Student: The target is a TIR domain-containing protein from an unclassified Bradyrhizobium, possibly just one domain of it: MAEEFEYDVAFSFCAIDEGVATQLNDFLSPRLKTFIYSERRREIAGTDGQESFSQVYGRTARLVVVLFRPEWGETPWTRVERDAIKNRSLDDGWDFTTFVPTVDRPQCRLGYRRRGCM

The starting binder is a nanobody, numbered sequentially along its chain: QVQLQESGGGLVQAGGSLRLSCAKSGRNFNILAMGWFRQAPGKEREFVAAILWQGNLPNYADSVKGRFTILRDKGMNTAYLQMNSLEPEDTAVYYCAALAYDPEKGGADVFWGQGTQVTVSS

Computed backbone of the complex, before any changes:
């Protein structure tokens, strides 16, 4: 019996990429269950929301889509999401995760060492 | 900018199959998603199928689920729509669409193909 995920896709992104995340969500989501929240909404949710959001990225979303830029994983909330994703990867590998660059290629050529930079 | 080249449309009998192709060319933008929309005469354009480019996650309208399959080939920058068990109600102009990151604007835009006619006869 296949495990049931609460969400088909969870989006992880810095505030500056919210517009792109929303466009991608709108393009994909007519029949998908998606998890998408602004950084401000995550801040308003507070500590109780932090635990719930960590569970989504760490376990209950089938796929995690990271809109990737150097600041991703270094803001307060994307750090929580990054840590949940990394912890899940220890057990599940990285196949559940997709990194989608939202910055210009020259930054990748200037020595990015992060996953998702090609 | 980004150019989308559609092919594979035509006339087919009910119950038949067609495969549409949409190849992206032009500037090297990051494709975020590709999809297919259709517009029948006198109706509004409607969603058919879309796929998350990097994660290979497909999504379908209820009216085509189980009959149509969206596929992508990242190496060829091409999306396909395999259409099986075609019905006369599937008759429409089919448009390929791509959501792609535009580095000049610093955001994403939707790009559209010119459309290809699919006609399903009784």
């Amino acid at each position: 019996m296949a495990e049931e995920f609460e969400y088909d896709v969870a989006f992880s992104f810095c505030a500056i990429d919210e517009g792109v995340a929303t466009q991608l969500n709108d393009f994909l989501s007519p029949r998908l269950k998606t998890f998408i929240y602004s950084e401000r909404r995550r801040e308003i949710a507070g500590t109780d929301g932090q635990e719930s959001f960590s569970q989504v990225y760490g376990r209950t979303a089938r796929l995690v889509v990271v809109l990737f830029r150097p600041e991703w994983g270094e803001t307060p909330w994307t750090r929580v999401e990054r840590d949940a994703i990394k912890n899940r990867s220890l057990d599940d590998g990285w196949d559940f995760t997709t990194f989608v660059p939202t910055v210009d290629r020259p930054q990748c050529r200037l020595g990015y060492r992060r996953r998702g930079c090609m | 900018q980004v150019q989308l080249q559609e092919s594979g449309g035509g006339l087919v009998q009910a119950g038949g199959s067609l495969r549409l192709s949409c190849a992206k060319s032009g500037r090297n933008f990051n494709i975020l998603a590709m999809g297919w929309f259709r517009q029948a005469p006198g109706k509004e354009r409607e969603f058919v199928a879309a796929i998350l480019w990097q994660g290979n996650l497909p999504n379908y309208a209820d009216s085509v689920k189980g009959r149509f399959t969206i596929l992508r080939d990242k190496g060829m920058n091409t999306a396909y729509l395999q259409m099986n068990s075609l019905e006369p109600e599937d008759t429409a102009v089919y448009y390929c669409a791509a959501l792609a990151y535009d580095p000049e604007k610093g955001g994403a835009d939707v790009f559209w193909g010119q459309g290809t006619q699919v006609t399903v006869s009784s």

Where do they meet?

Tutor: All structures and binding outcomes here come from computation, not from experiment. The site includes the target's helical V20, Q23, L24, F27 and L28, its loop residues P30, R31, L32 and T102, and its strand residues L63, T98 and V100. The binder's A33, A50, A97 and L99 surround target F27. Its CDR2 reaches the strands, CDR3 hydrogen-bonds to target Q23 and T102, and framework D62 forms a salt bridge with target R31.

Student: Replacements are always in the binder, and a mutant is kept only if it outranks the best design so far. What happens with I51->Y/L57->F/N59->H, in CDR2?

Tutor: It comes out behind the start in the prediction. F57 still meets target L63, but Y51 finds no lasting partner. H59 lacks the hydrogen bond N59 makes to the target's L28 backbone, and the salt bridge to R31 disappears. Those polar losses may explain the result.

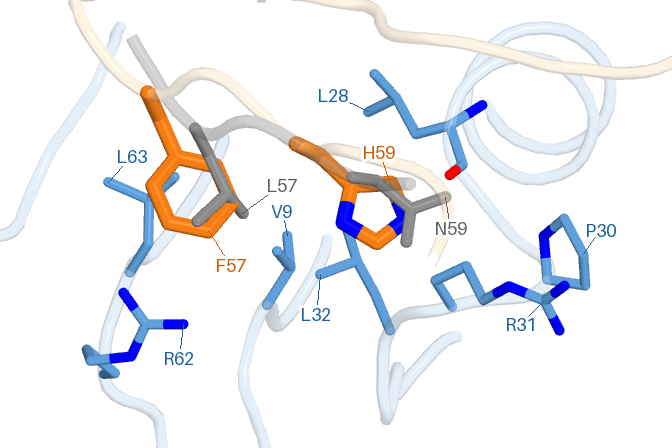
L57->F and N59->H near target L28, R31, L32 and L63, with old side chains gray, new ones orange and target residues blue. Each close-up shows one of several predicted models, with close polar atoms joined by dashes; a bond that most other predictions lack is treated as absent in the text.

Student: What about F29->L/Q54->E/V110->Q?

Tutor: This mutant comes out ahead in the prediction and becomes the best design so far. In CDR3, Q110 reaches target F27, which V110 does not. E54 keeps target V100 but lets go of T98, while CDR1 position 29 has no regular contact either way. The added cover on F27 may help, though it isn't tested alone.

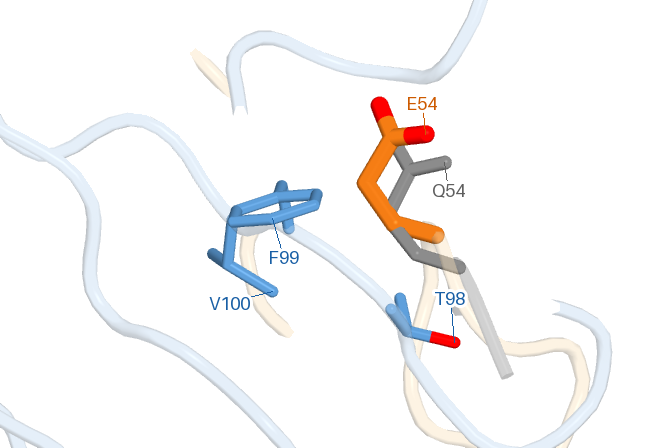
Q54->E beside target T98, F99 and V100.

Student: And N30->D/L57->F?

Tutor: In the prediction it comes out behind. F57 adds target V9 and L32 to its L63 contact, while D30 in CDR1 grazes target P101 but no longer V103. A charge beside nonpolar residues could be costly, but the contacts give no clear explanation.

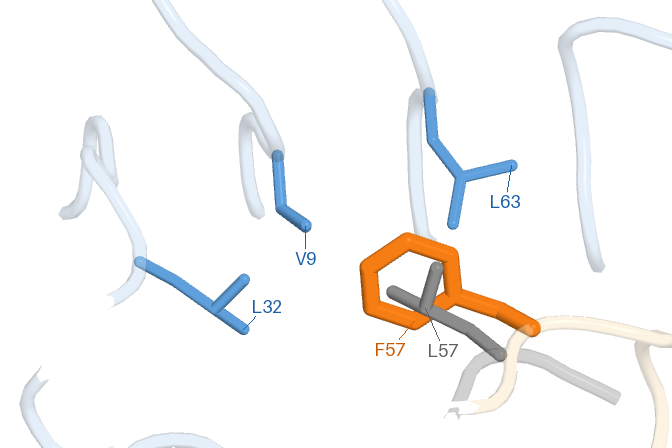
L57->F with target V9, L32 and L63.

Student: How does L32->K/G55->N/L57->V fare?

Tutor: Far behind in the prediction, with no reliable placement on the target. The binder's L32 ordinarily skims target V20, L24 and V100, an unpromising setting for charged lysine. Asparagine also restricts the backbone near target T98, and valine has less reach toward L63. Any of these could contribute.

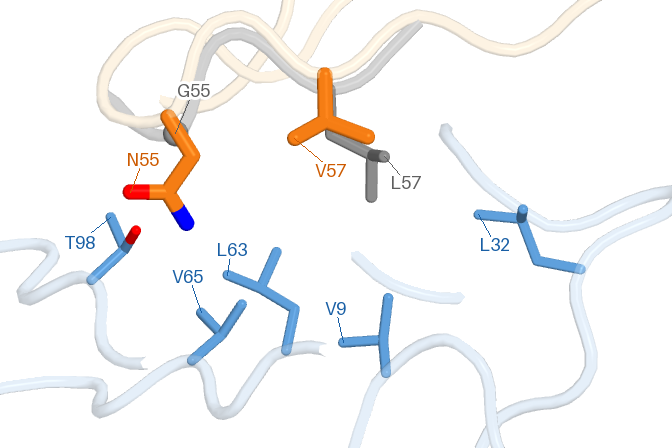
L57->V and G55->N, overlaid on the earlier pose, near target L63 and T98.

Student: What does G35->L/Y101->N do?

Tutor: It comes out far behind in the prediction, and its docking is uncertain. G35 lies at the edge of target F27, where leucine may not fit. Asparagine gives up the CDR3 tyrosine that rests against target V20 and T102 and hydrogen-bonds to the T102 backbone.

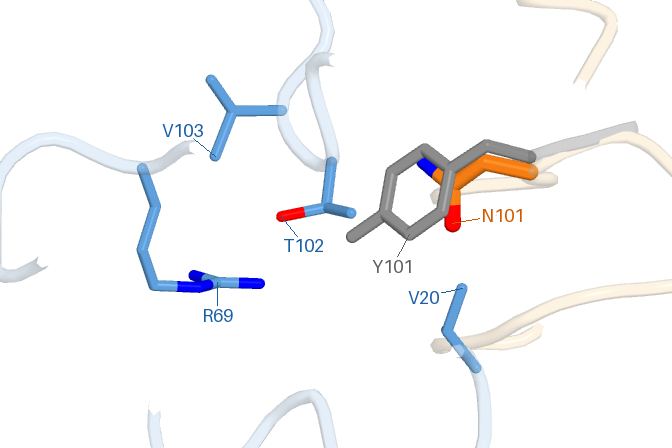
Y101->N, overlaid on the earlier pose, near target V20 and T102.

Student: Suppose we take A33->P/A50->L/Y101->H.

Tutor: That comes out well behind in the prediction. The binder shifts, with P33 and L50 both against target F27 and L28. H101 keeps V20 but loses T102, and binder N59 loses its backbone hydrogen bond. Enlarging the alanines may push the binder out of position.

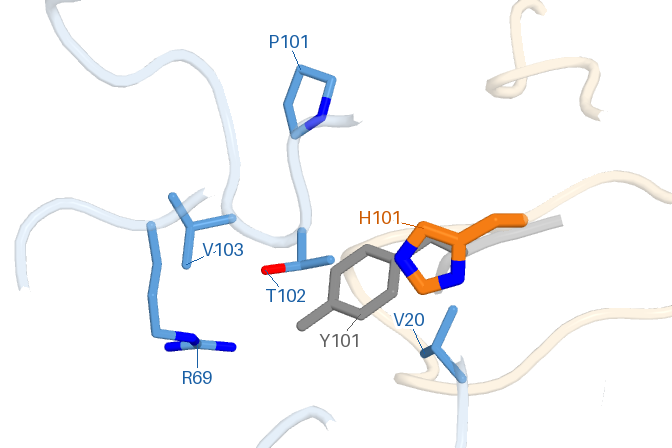
Y101->H near target V20 and T102.

Student: What about L52->I/E54->H/L57->R/A98->R?

Tutor: The prediction has it coming out behind. R57 gains hydrogen bonds to target T98 and the D95 backbone, and H54 adds P101. However, I52 loses target L24, and R98 lacks alanine's light touch on F27. New hydrogen bonds must compete with water, so they may not repay lost hydrophobic contact.

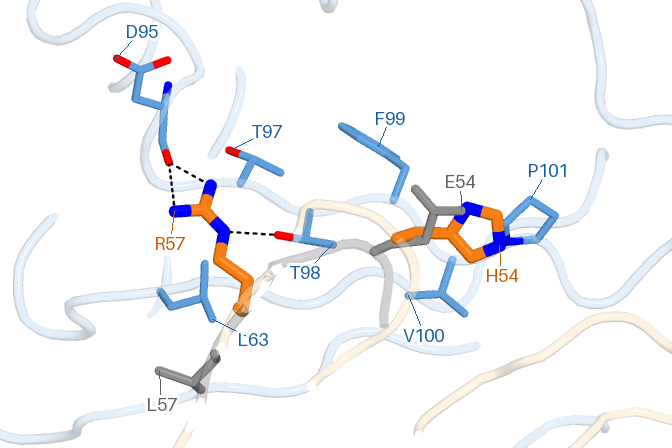
L57->R and E54->H near target L63, D95, T98, V100 and P101.

Student: And L52->D/Y101->F?

Tutor: It comes out a long way behind in the prediction, without a dependable pose. Aspartate puts a charge where leucine nestles against target L24 and L28. Phenylalanine removes the hydroxyl that probably bonds to the T102 backbone. Either could be damaging.

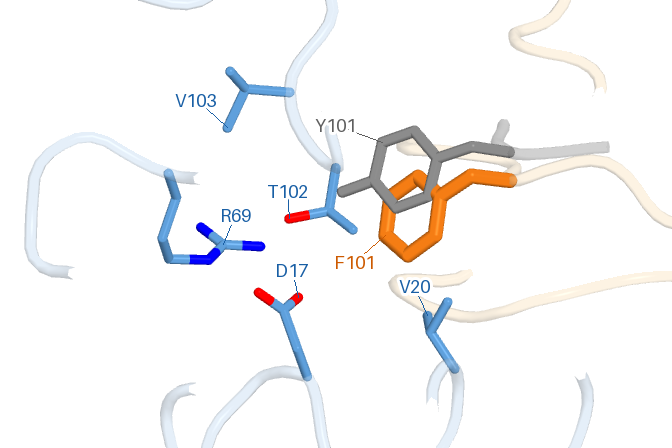
Y101->F, overlaid on the earlier pose, near target V20 and T102.

Student: How does N56->G/L57->F/A100->L/G107->S do?

Tutor: It comes out ahead in the prediction, so all four replacements carry forward. The contacts don't show why: F57 meets target L63 as leucine does, S107 skims V20 as glycine does, and positions 56 and 100 have no lasting partners. Since L57->F also appears in mutants that fall behind, its companions seem to matter.

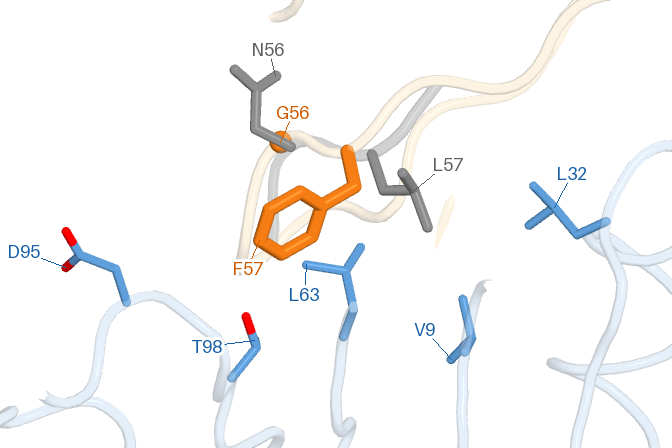
L57->F and N56->G near target V9, L32 and L63.

Student: What about P58->T/K105->S?

Tutor: This one comes out ahead in the prediction and takes over as the best design so far. Neither position holds the target before or after. Nearby, though, binder F57 gains target V9, and N59 adds a hydrogen bond to the P30 backbone. Removing the rigid proline between them may let CDR2 settle, although S105 could contribute too.

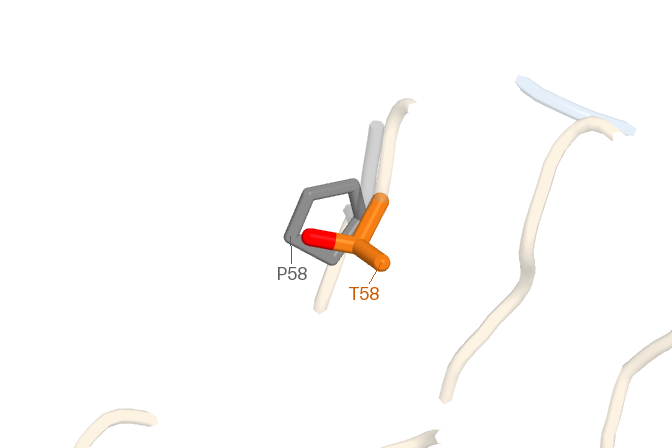
P58->T, with no target residue close enough to draw.

Student: What happens with A33->F/M34->Y/F57->W?

Tutor: The mutant comes out far behind in the prediction, and no trustworthy complex emerges. All three side chains grow: positions 33 and 34 border target F27, while F57 already sits against V9, L32 and L63. Crowding is a plausible cause.

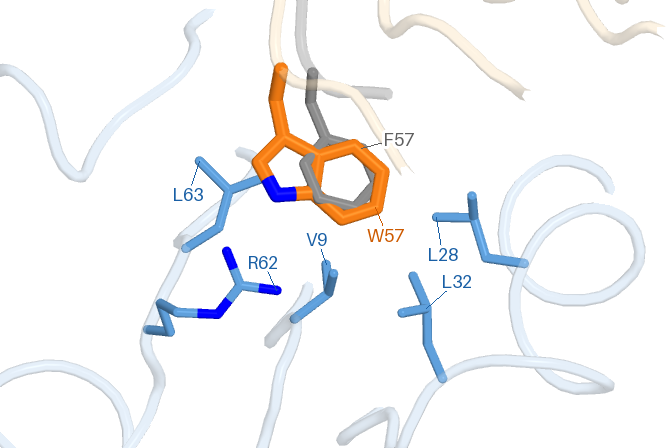
F57->W near target V9, L32 and L63.

Student: And G55->F/F57->W/Y101->K/A108->T?

Tutor: In the prediction it comes out far behind, its position unresolved. Bulky rings enter CDR2 near target T98 and L63, and lysine displaces the tyrosine at T102. Branched threonine might also disturb the hydrogen bond from binder A108's backbone to target Q23. These effects can't be separated.

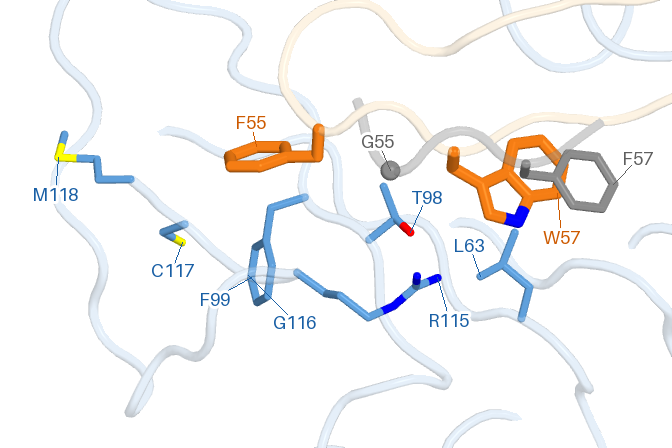
F57->W and G55->F near target L63, T98 and F99.

Student: How about E54->D/A98->P/D109->S?

Tutor: It comes out behind by a wide margin in the prediction. The shorter D54 only brushes target V100, while S109 grazes Q23 much as aspartate does. P98 loses touch with target F27, as does neighbouring A97, and A50 loses L28. Proline may distort the base of CDR3.

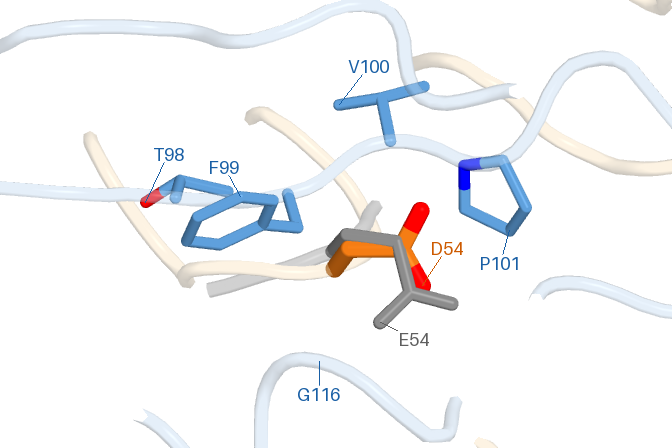
E54->D beside target T98, F99, V100 and P101.

Student: What does I51->M/L99->E/Y101->N/P103->G give?

Tutor: A mutant that comes out behind in the prediction. M51 changes little, but CDR3 loosens. E99 keeps target F27 while losing Q23 and L24, N101 loses V20 and the T102 hydrogen bond, and G103 only skims V103 and D104. Y101->N still permits docking here, hinting that G35->L contributes to the earlier, larger drop.

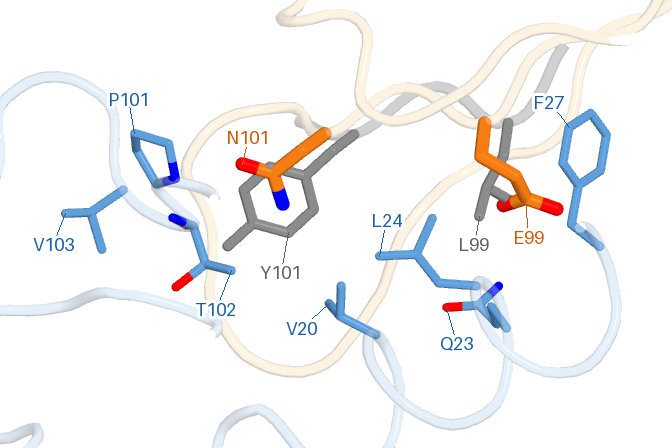
Y101->N and L99->E near target V20, Q23, L24, F27 and T102.

Student: And A33->R/N59->D/L99->Y/A108->W?

Tutor: Far behind in the prediction, with no convincing pose. Larger side chains replace residues that meet target Q23, L24 and F27, and may crowd that helix. Aspartate also lacks asparagine's side-chain hydrogen-bond donor, which probably serves the target's L28 and P30 backbone.

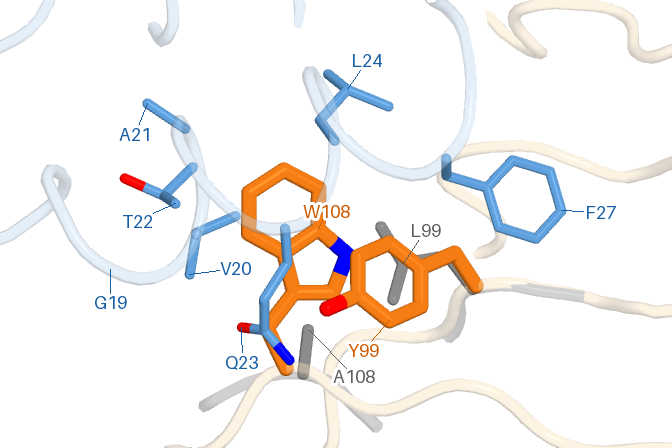
L99->Y and A108->W, overlaid on the earlier pose, near target Q23, L24 and F27.

Student: What about L52->F/D109->S?

Tutor: It comes out behind in the prediction. S109 still grazes target Q23, and F52 adds V65 and V100 to leucine's contacts. But binder E54 trades V100 for T98, F57 loses V9, and N59 loses its bond to P30. The ring seems to gain contact at its neighbours' expense.

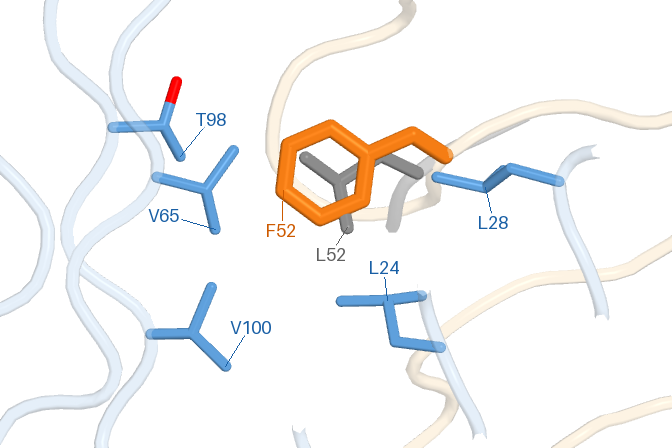
L52->F among target L24, L28, V65, T98 and V100.

Student: How does A50->F/F57->N fare?

Tutor: The prediction has it coming out far behind. F50 meets target L28 and L32 but loses F27, and the smaller, polar N57 retains only L63. Binder F47 also slips off target P30, and L52 off L24 and T98. Bulk at 50 and lost hydrophobic surface at 57 could both matter.

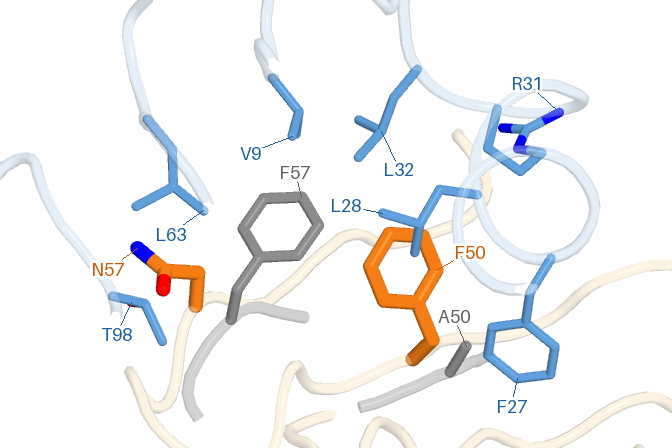
F57->N and A50->F near target V9, F27, L28, L32 and L63.

Student: Which design is best overall?

Tutor: The one carrying F29->L/Q54->E/N56->G/L57->F/P58->T/A100->L/K105->S/G107->S/V110->Q. It comes out far ahead of the start in the prediction, with a confidently modelled interface.

Its sequence is: QVQLQESGGGLVQAGGSLRLSCAKSGRNLNILAMGWFRQAPGKEREFVAAILWEGGFTNYADSVKGRFTILRDKGMNTAYLQMNSLEPEDTAVYYCAALLYDPESGSADQFWGQGTQVTVSS

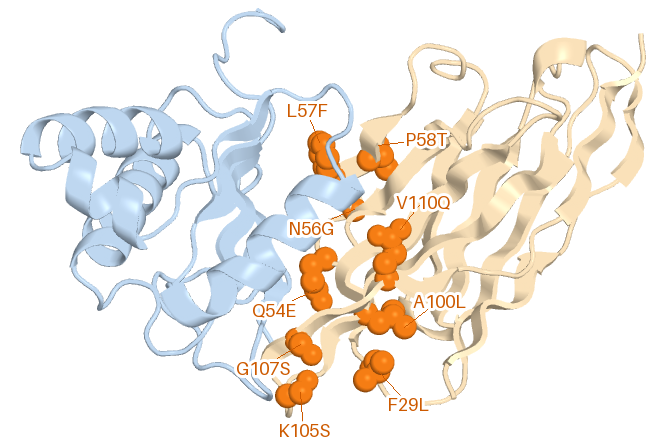
The final complex, with the target pale blue, the binder pale orange and side chains that differ from the start as orange spheres.

Student: So what does this target want from a binder?

Tutor: The predictions favor a close hydrophobic fit around target L24, F27 and L28. That means small side chains at binder 33 and 50, leucines at 52 and 99, and A97 and Q110 beside F27. Binder F57 covers target V9, L32 and L63, while F47 meets P30, E54 meets V100, and P103 meets V103 and D104.

They also favor keeping the polar anchors: binder N59 to the target's L28 and P30 backbone, Y101 to the T102 backbone, D62 to R31, and the A108 backbone to Q23.

They disfavor bulk at 33 and 50, charge at 52 or 99, tryptophan at 57, proline at 98 and loss of the tyrosine at 101. Every mutant combines replacements, so each preference is an inference, and extra contacts alone don't guarantee better predicted binding.